The surface this nanobody covered was built mostly from helices. One offered histidines, alanines and leucines, a second added glutamates and another leucine, and a short stretch of strand ran along one edge. It belonged to a GAF and ANTAR domain-containing protein from Aeromicrobium. Every structure and binding effect described here was inferred by computation, and none was observed in an experiment.

Target sequence: MTSRSQDPQPDPGIPDLTAKVSALSRDAAAQATITSVLCQLQAAVGAEHGGALMLGPGNRIESAEGSDAVVAHADALQAHLGEGPDLTLLEGGKSLLVSDTHSETRWPRWAEAVAELGLRSLVSVKLATRDHVLGSVNLYSSRPDAFGDDDREVAEDLARRAAVTVSASITARDLPAALDSRILVGQAQGIVMERFDLSNDEAFAVLLRHSQSTDTKLRTVAEQVVQEYSVPAESA

Starting nanobody: QVQLQESGGGLVQAGGSLRLSCAASGSVNSMSSMGWYRQAPGKQREFVAISLPDYTHYAGSVKGRFTISRDNAKNTVYLQMNSLEPEDTAVYYCNVYVGSQLYWGQGTQVTVSA

Predicted structure:
């Protein structure tokens, strides 16, 4: 018996394209979720402008989204000036209220600059779950004193609830890469189990020991095992 | 991914003028914001000026004397410094904000003699 399988051979380019399209779809869904949350928060407090700053690895700002150009300017000014509500909020607290940027003293350079842009009041809220800070949202008005403690409380409550949805959307975006690794390791375990007549735990221990002894990531060891299994032994 | 090259520094007498240039290469575009910072010996780095699309902002100490401008076709930002004072003596750094990250140049020395 010389034939092992009649499975169709995929074009090397087609699996890469399919994976790329799937990843782009998940990125778009996560982005749409953040945009929807921003729109909901703006509507809840009657904010004319709004923006979201999202954190990535190491709690560094990874992305920024806004309703219009003036929000992007406020974000850029905060970055350049090294001061502002997001930077302060991400260090601690759940929300901030700025009654009037003309009289704001916590960030005098940032406040002066955004007042020149016509942004006169804001509420800022942290997007965080119990265990993880996702970012922050700023909600602006061209009028001083547009937001009060009631608005801050509504925004806090909505942001806390929205953070669960945003976190889930980010996890769904990132989960396929983690699942691919676990699937590959599971395949390698199955091959090792059959080849060496080992239990599931014993096969995993073999893979882990090899990974440690060769200073090679477990995913890479698993990938090698799967690739080696696919090559006919009698060709040697 | 972004590289910045400052030029135009030098020695000038008080009351004189200098024009600094900073050319950016890599992943920059007309929506990027570009700016200038300076650091005098023994002091912390301080903000000087920023150019955003359709908006500029200056530190109070240079407002009216310094002018920031940009040439988007060349991805170059300029700082025209007039009525220079000895207190303006510093290394001047260019920076750019793109992709939610701030990138810095190597700096150019400006020395204003009394």
């Amino acid at each position: 018996m010389t034939s092992r399988s009649q499975d169709p051979q995929p074009d090397p380019g087609i699996p890469d394209l399919t994976a790329k399209v799937s990843a782009l779809s998940r990125d778009a869904a996560a982005q749409a979720t953040i945009t929807s949350v921003l729109c909901q928060l703006q509507a809840a407090v009657g904010a004319e402008h709004g923006g979201a700053l999202m954190l990535g690895p190491g709690n560094r700002i990874e992305s920024a989204e806004g309703s219009d150009a003036v929000v992007a300017h406020a974000d850029a000014l905060q970055a350049h000036l090294g001061e502002g509500p997001d930077l302060t909020l991400l260090e601690g607290g759940k929300s901030l209220l700025v009654s009037d940027t003309h009289s704001e003293t916590r960030w005098p350079r940032w406040a002066e600059a955004v007042a020149e842009l016509g942004l006169r009041s804001l509420v800022s809220v942290k997007l965080a779950t119990r265990d993880h800070v996702l970012g922050s949202v700023n909600l602006y008005s061209s009028r001083p004193d547009a937001f009060g403690d009631d608005d801050r409380e509504v925004a806090e409550d909505l942001a806390r609830r929205a953070a669960v949805t945003v976190s889930a959307s980010i996890t769904a975006r990132d989960l396929p890469a983690a699942l691919d690794s676990r699937i590959l390791v599971g395949q390698a375990q199955g091959i090792v189990m059959e080849r060496f007549d080992l239990s599931n735990d014993e096969a995993f221990a073999v893979l882990l020991r090899h990974s440690q002894s060769t200073d090679t990531k477990l995913r890479t060891v698993a990938e090698q095992v799967v690739q080696e299994y696919s090559v006919p032994a009698e060709s040697a | 991914q972004v590289q910045l090259q400052e030029s135009g520094g030098g020695l000038v007498q008080a009351g004189g003028s200098l024009r600094l240039s900073c050319a950016a290469s890599g992943s920059v575009n007309s929506m990027s914001s570009m700016g200038w910072y300076r650091q005098a010996p023994g002091k912390q780095r301080e903000f000087v000026a920023i150019s955003l699309p359709d908006y500029t902002h200056y530190a109070g100490s240079v407002k009216g004397r310094f002018t920031i401008s940009r040439d988007n076709a060349k991805n170059t930002v300029y700082l025209q410094m007039n009525s220079l004072e000895p207190e303006d003596t510093a290394v001047y750094y260019c920076n750019v904000y793109v992709g939610s990250q701030l990138y810095w140049g190597q700096g150019t020395q400006v020395t204003v003699s009394a």

Residues are numbered sequentially along each chain, without an antibody numbering scheme. Each variant was compared with the baseline, the best design up to that point.

The first substitution was Y55->F in CDR2. The binder's Y55 lay against target L77, E116 and L117, and hydrogen-bonded to E116 and the backbone of A113. By the model's reckoning, the variant was a stronger binder than the starting design, and it became the baseline. F55 gave up the hydrogen bonds but kept the ring contacts. Beside these leucines, the hydroxyl's bonds may not have repaid the cost of taking it out of water.

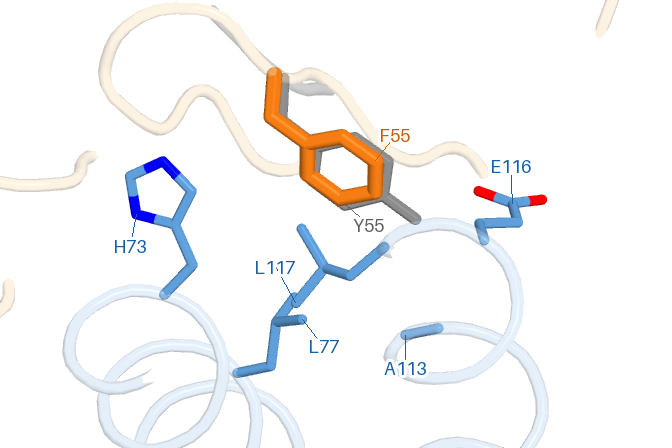
Y55->F near target L77, A113, E116 and L117, with the old side chain in gray, the new one in orange and target residues in blue. Only one of the repeated predictions is pictured each time, with dashes for its possible hydrogen bonds; a bond that most other predictions lack is treated as absent in the text.

Next came Y97->L in CDR3, where the tyrosine rested on target A76, A79 and H80. The binder carrying it was predicted to underperform the baseline badly, and Y97 stayed. The variant could not be placed on the target with confidence. Alanines leave a shallow surface that suits a broad, flat ring, and leucine probably could not cover it as well.

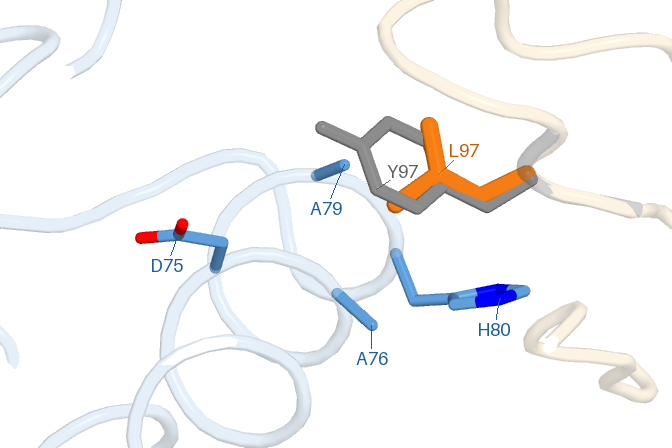
Y97->L laid onto the baseline's pose, beside target A76, A79 and H80.

V96->I changed the neighbouring CDR3 residue, which only grazed target H80. The variant was predicted to bind the target better, and I96 was carried forward. The isoleucine made no consistent contact with the target. Elsewhere, the binder's F47 picked up target R109, while its S100 lost touch with target S63. The extra carbon may have adjusted packing within the nanobody, but the contacts did not explain the gain.

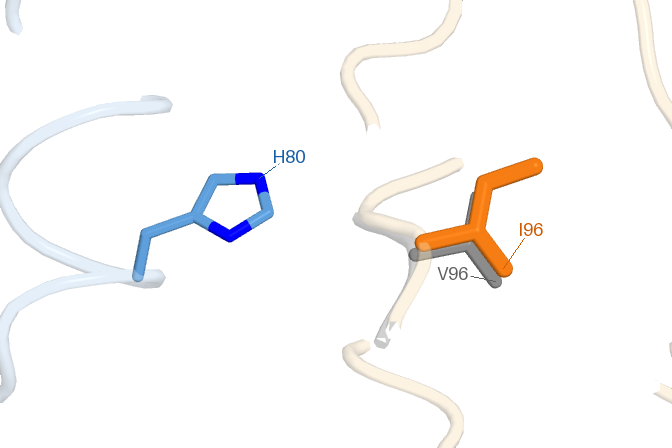
V96->I shown with target H80.

Back in CDR2, H57->Y replaced a histidine that sat against target E112 and A113 and hydrogen-bonded to E116. In the model, this made for a much worse binder, so the histidine remained. No reliable binding arrangement emerged. Tyrosine can also donate a hydrogen bond, but its hydroxyl lies much farther out than histidine's nitrogens and may have overshot the glutamate.

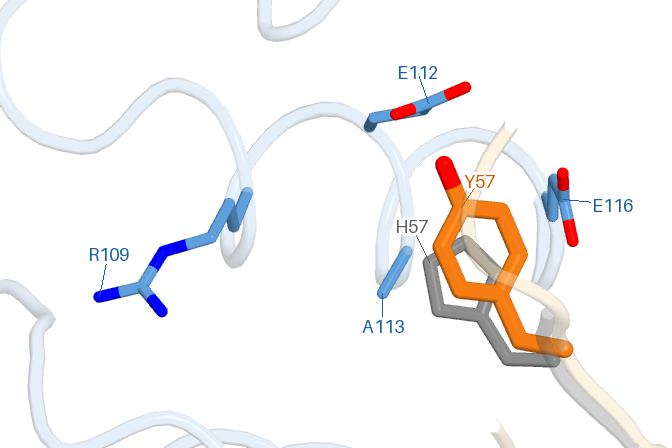
H57->Y laid onto the baseline's pose, near target E112, A113 and E116.

H57->K put a positive charge at the same position, where histidine met the target's acidic E112 and E116. Against the baseline, this variant lost heavily on predicted affinity and was dropped. Its position on the target was uncertain. Opposite charge was apparently not enough, perhaps because a long, flexible chain could not reproduce the way a compact ring both covered A113 and reached E116.

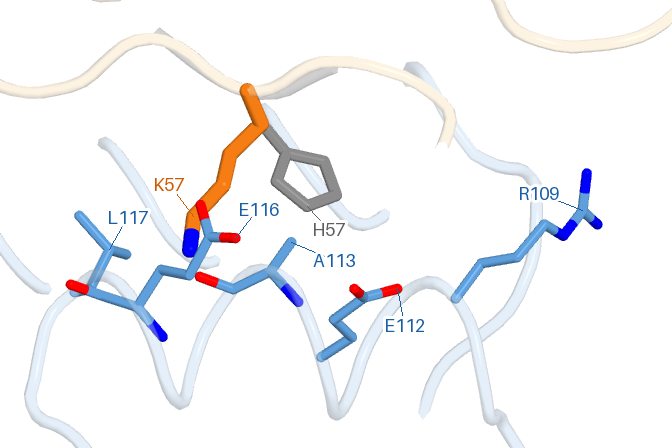
H57->K laid onto the baseline's pose, with target R109, E112, A113 and E116.

I50->Y altered a CDR2 residue that nestled among target L77, H80 and L81. By the model's reckoning, the variant was a far weaker binder, and the baseline kept I50. There was no dependable complex to inspect. Isoleucine is a natural partner for leucines, and a longer, rigid ring with a polar tip probably crowded this part of the interface.

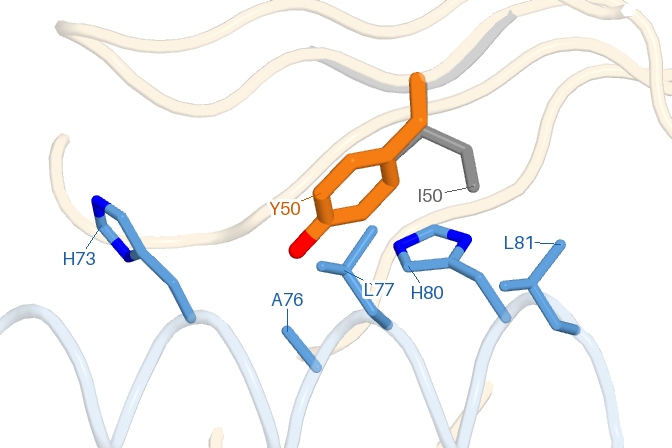
I50->Y laid onto the baseline's pose, among target L77, H80 and L81.

H57->F swapped the histidine touching target E112, A113 and E116 for a nonpolar ring. The resulting binder was expected to fall far short of the baseline and was set aside. It too lacked a trustworthy placement. Phenylalanine cannot hydrogen-bond to E116, but tyrosine and lysine had fared poorly despite having donors. The position therefore seemed to need histidine's small size and bonding geometry together.

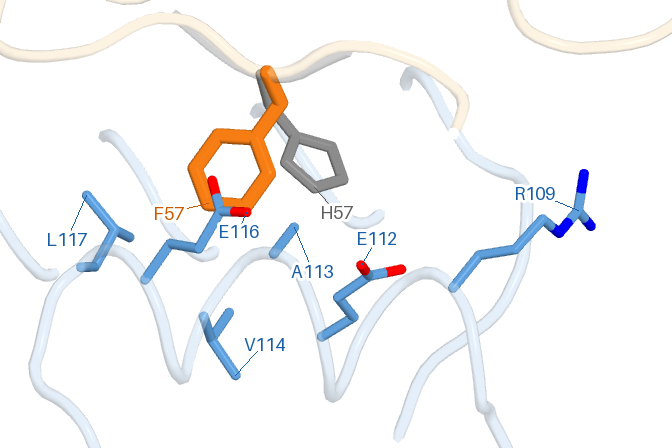
H57->F laid onto the baseline's pose, facing target E112, A113 and E116.

S100->Y sat in CDR3 beside the target's strand, where the serine now touched only I61. The variant was predicted to bind better and became the new baseline. Y100 stretched along target I61, E62, S63 and A64 and hydrogen-bonded to the backbone of A64. Meanwhile, the binder's F47 let go of target R109, and its Q101 lost a hydrogen bond to the backbone of target I61. Covering strand surface that serine could not reach apparently outweighed those losses.

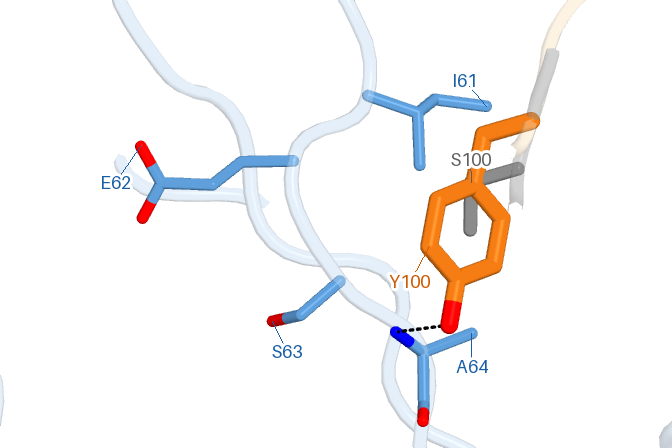
S100->Y alongside target I61, E62, S63 and A64.

Y97->Q offered a polar amide in place of the CDR3 ring lying over target A76, A79 and H80. In the model, it made for a much poorer binder, and the tyrosine was retained. The variant found no convincing fit. With both nonpolar leucine and polar glutamine falling short, the likely requirement was the broad aromatic ring, although neither variant separated its role from that of the hydroxyl.

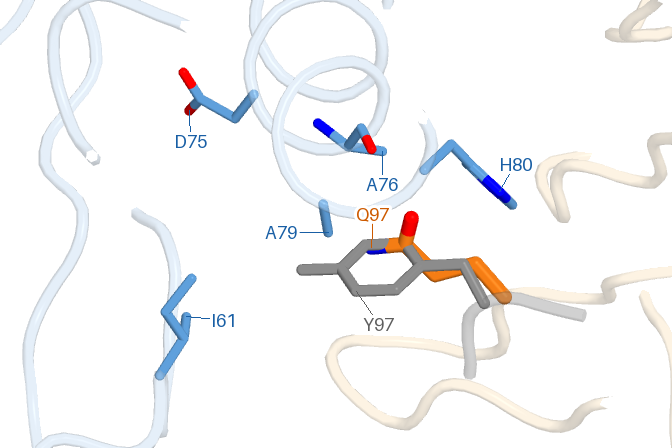
Y97->Q near target A76, A79 and H80.

In CDR1, S33->N changed a serine that hydrogen-bonded to target H80 through both its side chain and its backbone. The variant lost to the baseline on computed affinity by a wide margin, so S33 stayed. How it would sit on the target was unresolved. Asparagine is a capable hydrogen bonder, but it is bulkier and may have disrupted the close approach to H80 that serine allowed.

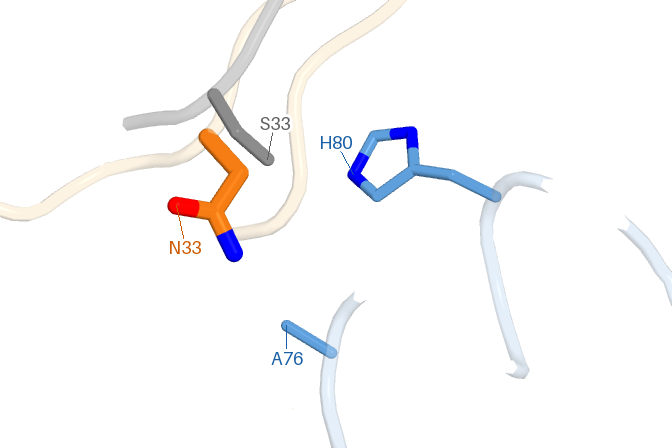
S33->N with target A76 and H80.

One residue along, M34->Y replaced a CDR1 methionine that hardly reached target H80. By the model's reckoning, this was a stronger binder, and it took over as the baseline. Y34 made equally little contact, so the interface offered no explanation. This position usually points into a nanobody's core, and the ring may have influenced how nearby binding residues were held.

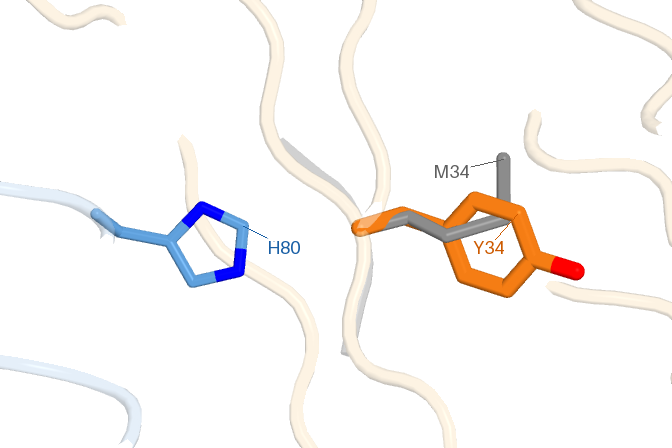
M34->Y shown with target H80.

L102->Y enlarged a CDR3 residue that leaned against target H80. The binder carrying it was predicted to perform far below the baseline and was not kept. The model could not settle on a credible complex. The binder's S33, Y37, I50, N95 and Y97 already surrounded H80, so there may have been little room for another ring.

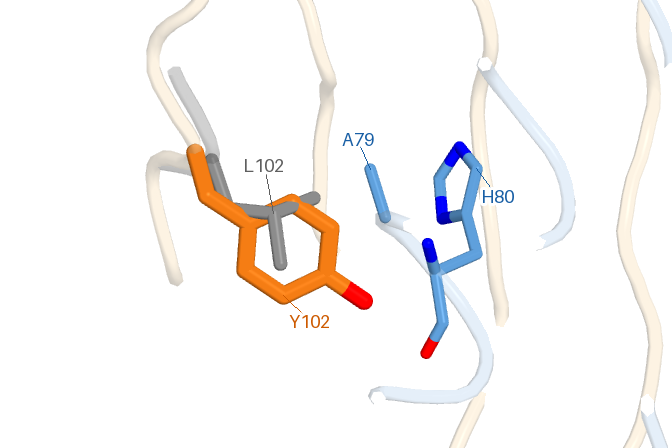
L102->Y laid onto the baseline's pose, beside target A79 and H80.

L102->V shortened that same leucine next to target H80. The variant was predicted to bind much worse, and L102 remained. The nanobody shifted position, and V102 had no lasting contact with the target. The binder's N95 lost its hydrogen bond to H80, while Y97 came away from target A76 and Y100 from target E62. Valine was probably too short and tyrosine too bulky, suggesting a close fit to leucine.

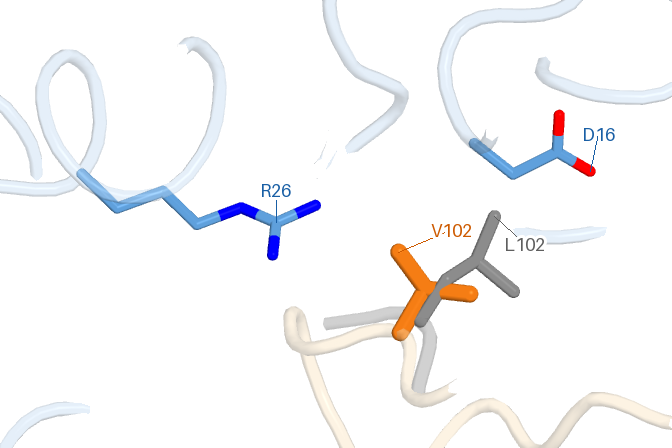
L102->V with the earlier binder laid onto the variant's pose, showing target D16 and R26.

Y100->D replaced the CDR3 tyrosine that spanned target I61 through A64 and bonded to the backbone of A64. In the model, this made for a far worse binder, leaving the baseline unchanged. No well-defined binding mode was found. Like serine, aspartate probably lacked the reach to cover the strand, and its negative charge may also have been repelled by target E62.

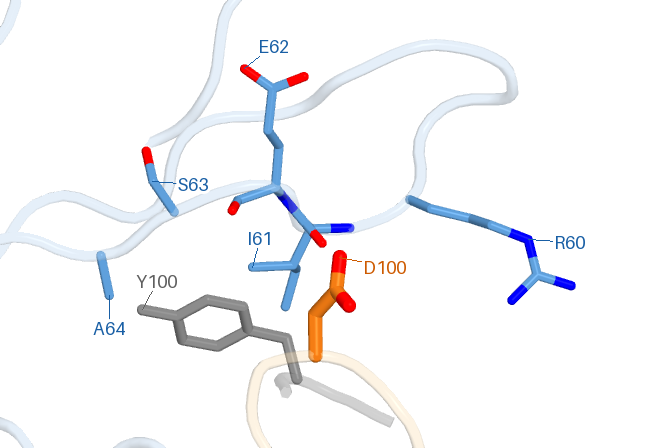
Y100->D laid onto the baseline's pose, along target R60, I61, E62, S63 and A64.

The best design overall carried M34->Y + Y55->F + V96->I + S100->Y. It was predicted to bind far better than the starting nanobody, with a confidently modelled interface.

Final nanobody: QVQLQESGGGLVQAGGSLRLSCAASGSVNSMSSYGWYRQAPGKQREFVAISLPDFTHYAGSVKGRFTISRDNAKNTVYLQMNSLEPEDTAVYYCNIYVGYQLYWGQGTQVTVSA

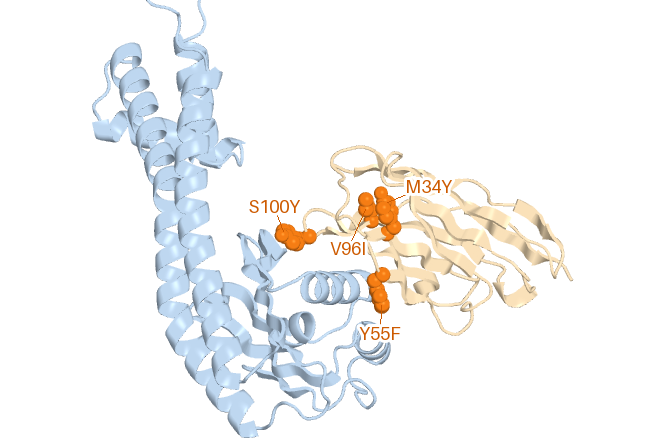
The whole final complex, with the target in pale blue, the binder in pale orange and side chains that differ from the start as orange spheres.

Taken together, the predictions favored a binder fitted closely around target H80, with hydrogen bonds from S33, Y37 and N95 and nonpolar contact from I50, Y97 and L102. They favored a small serine at binder position 33, medium aliphatic side chains at 50 and 102, and an aromatic ring at 97 over the target's alanines. The binder's F47, I50 and L52 covered target L77 and L81 between them.

On the other helix, the predictions favored phenylalanine at binder position 55 against target E116 and L117, and histidine at 57 bonding to E116. In the final model, that glutamate also formed a salt bridge with the binder's unchanged K63. The strand was best served by a long tyrosine at 100, while Y34 and I96 helped with little or no direct contact. The changes the predictions argued against were extra bulk at binder positions 33, 50 and 102, a shorter side chain at 102, loss of the ring at 97, lysine or larger rings at 57, and a short acidic residue at 100.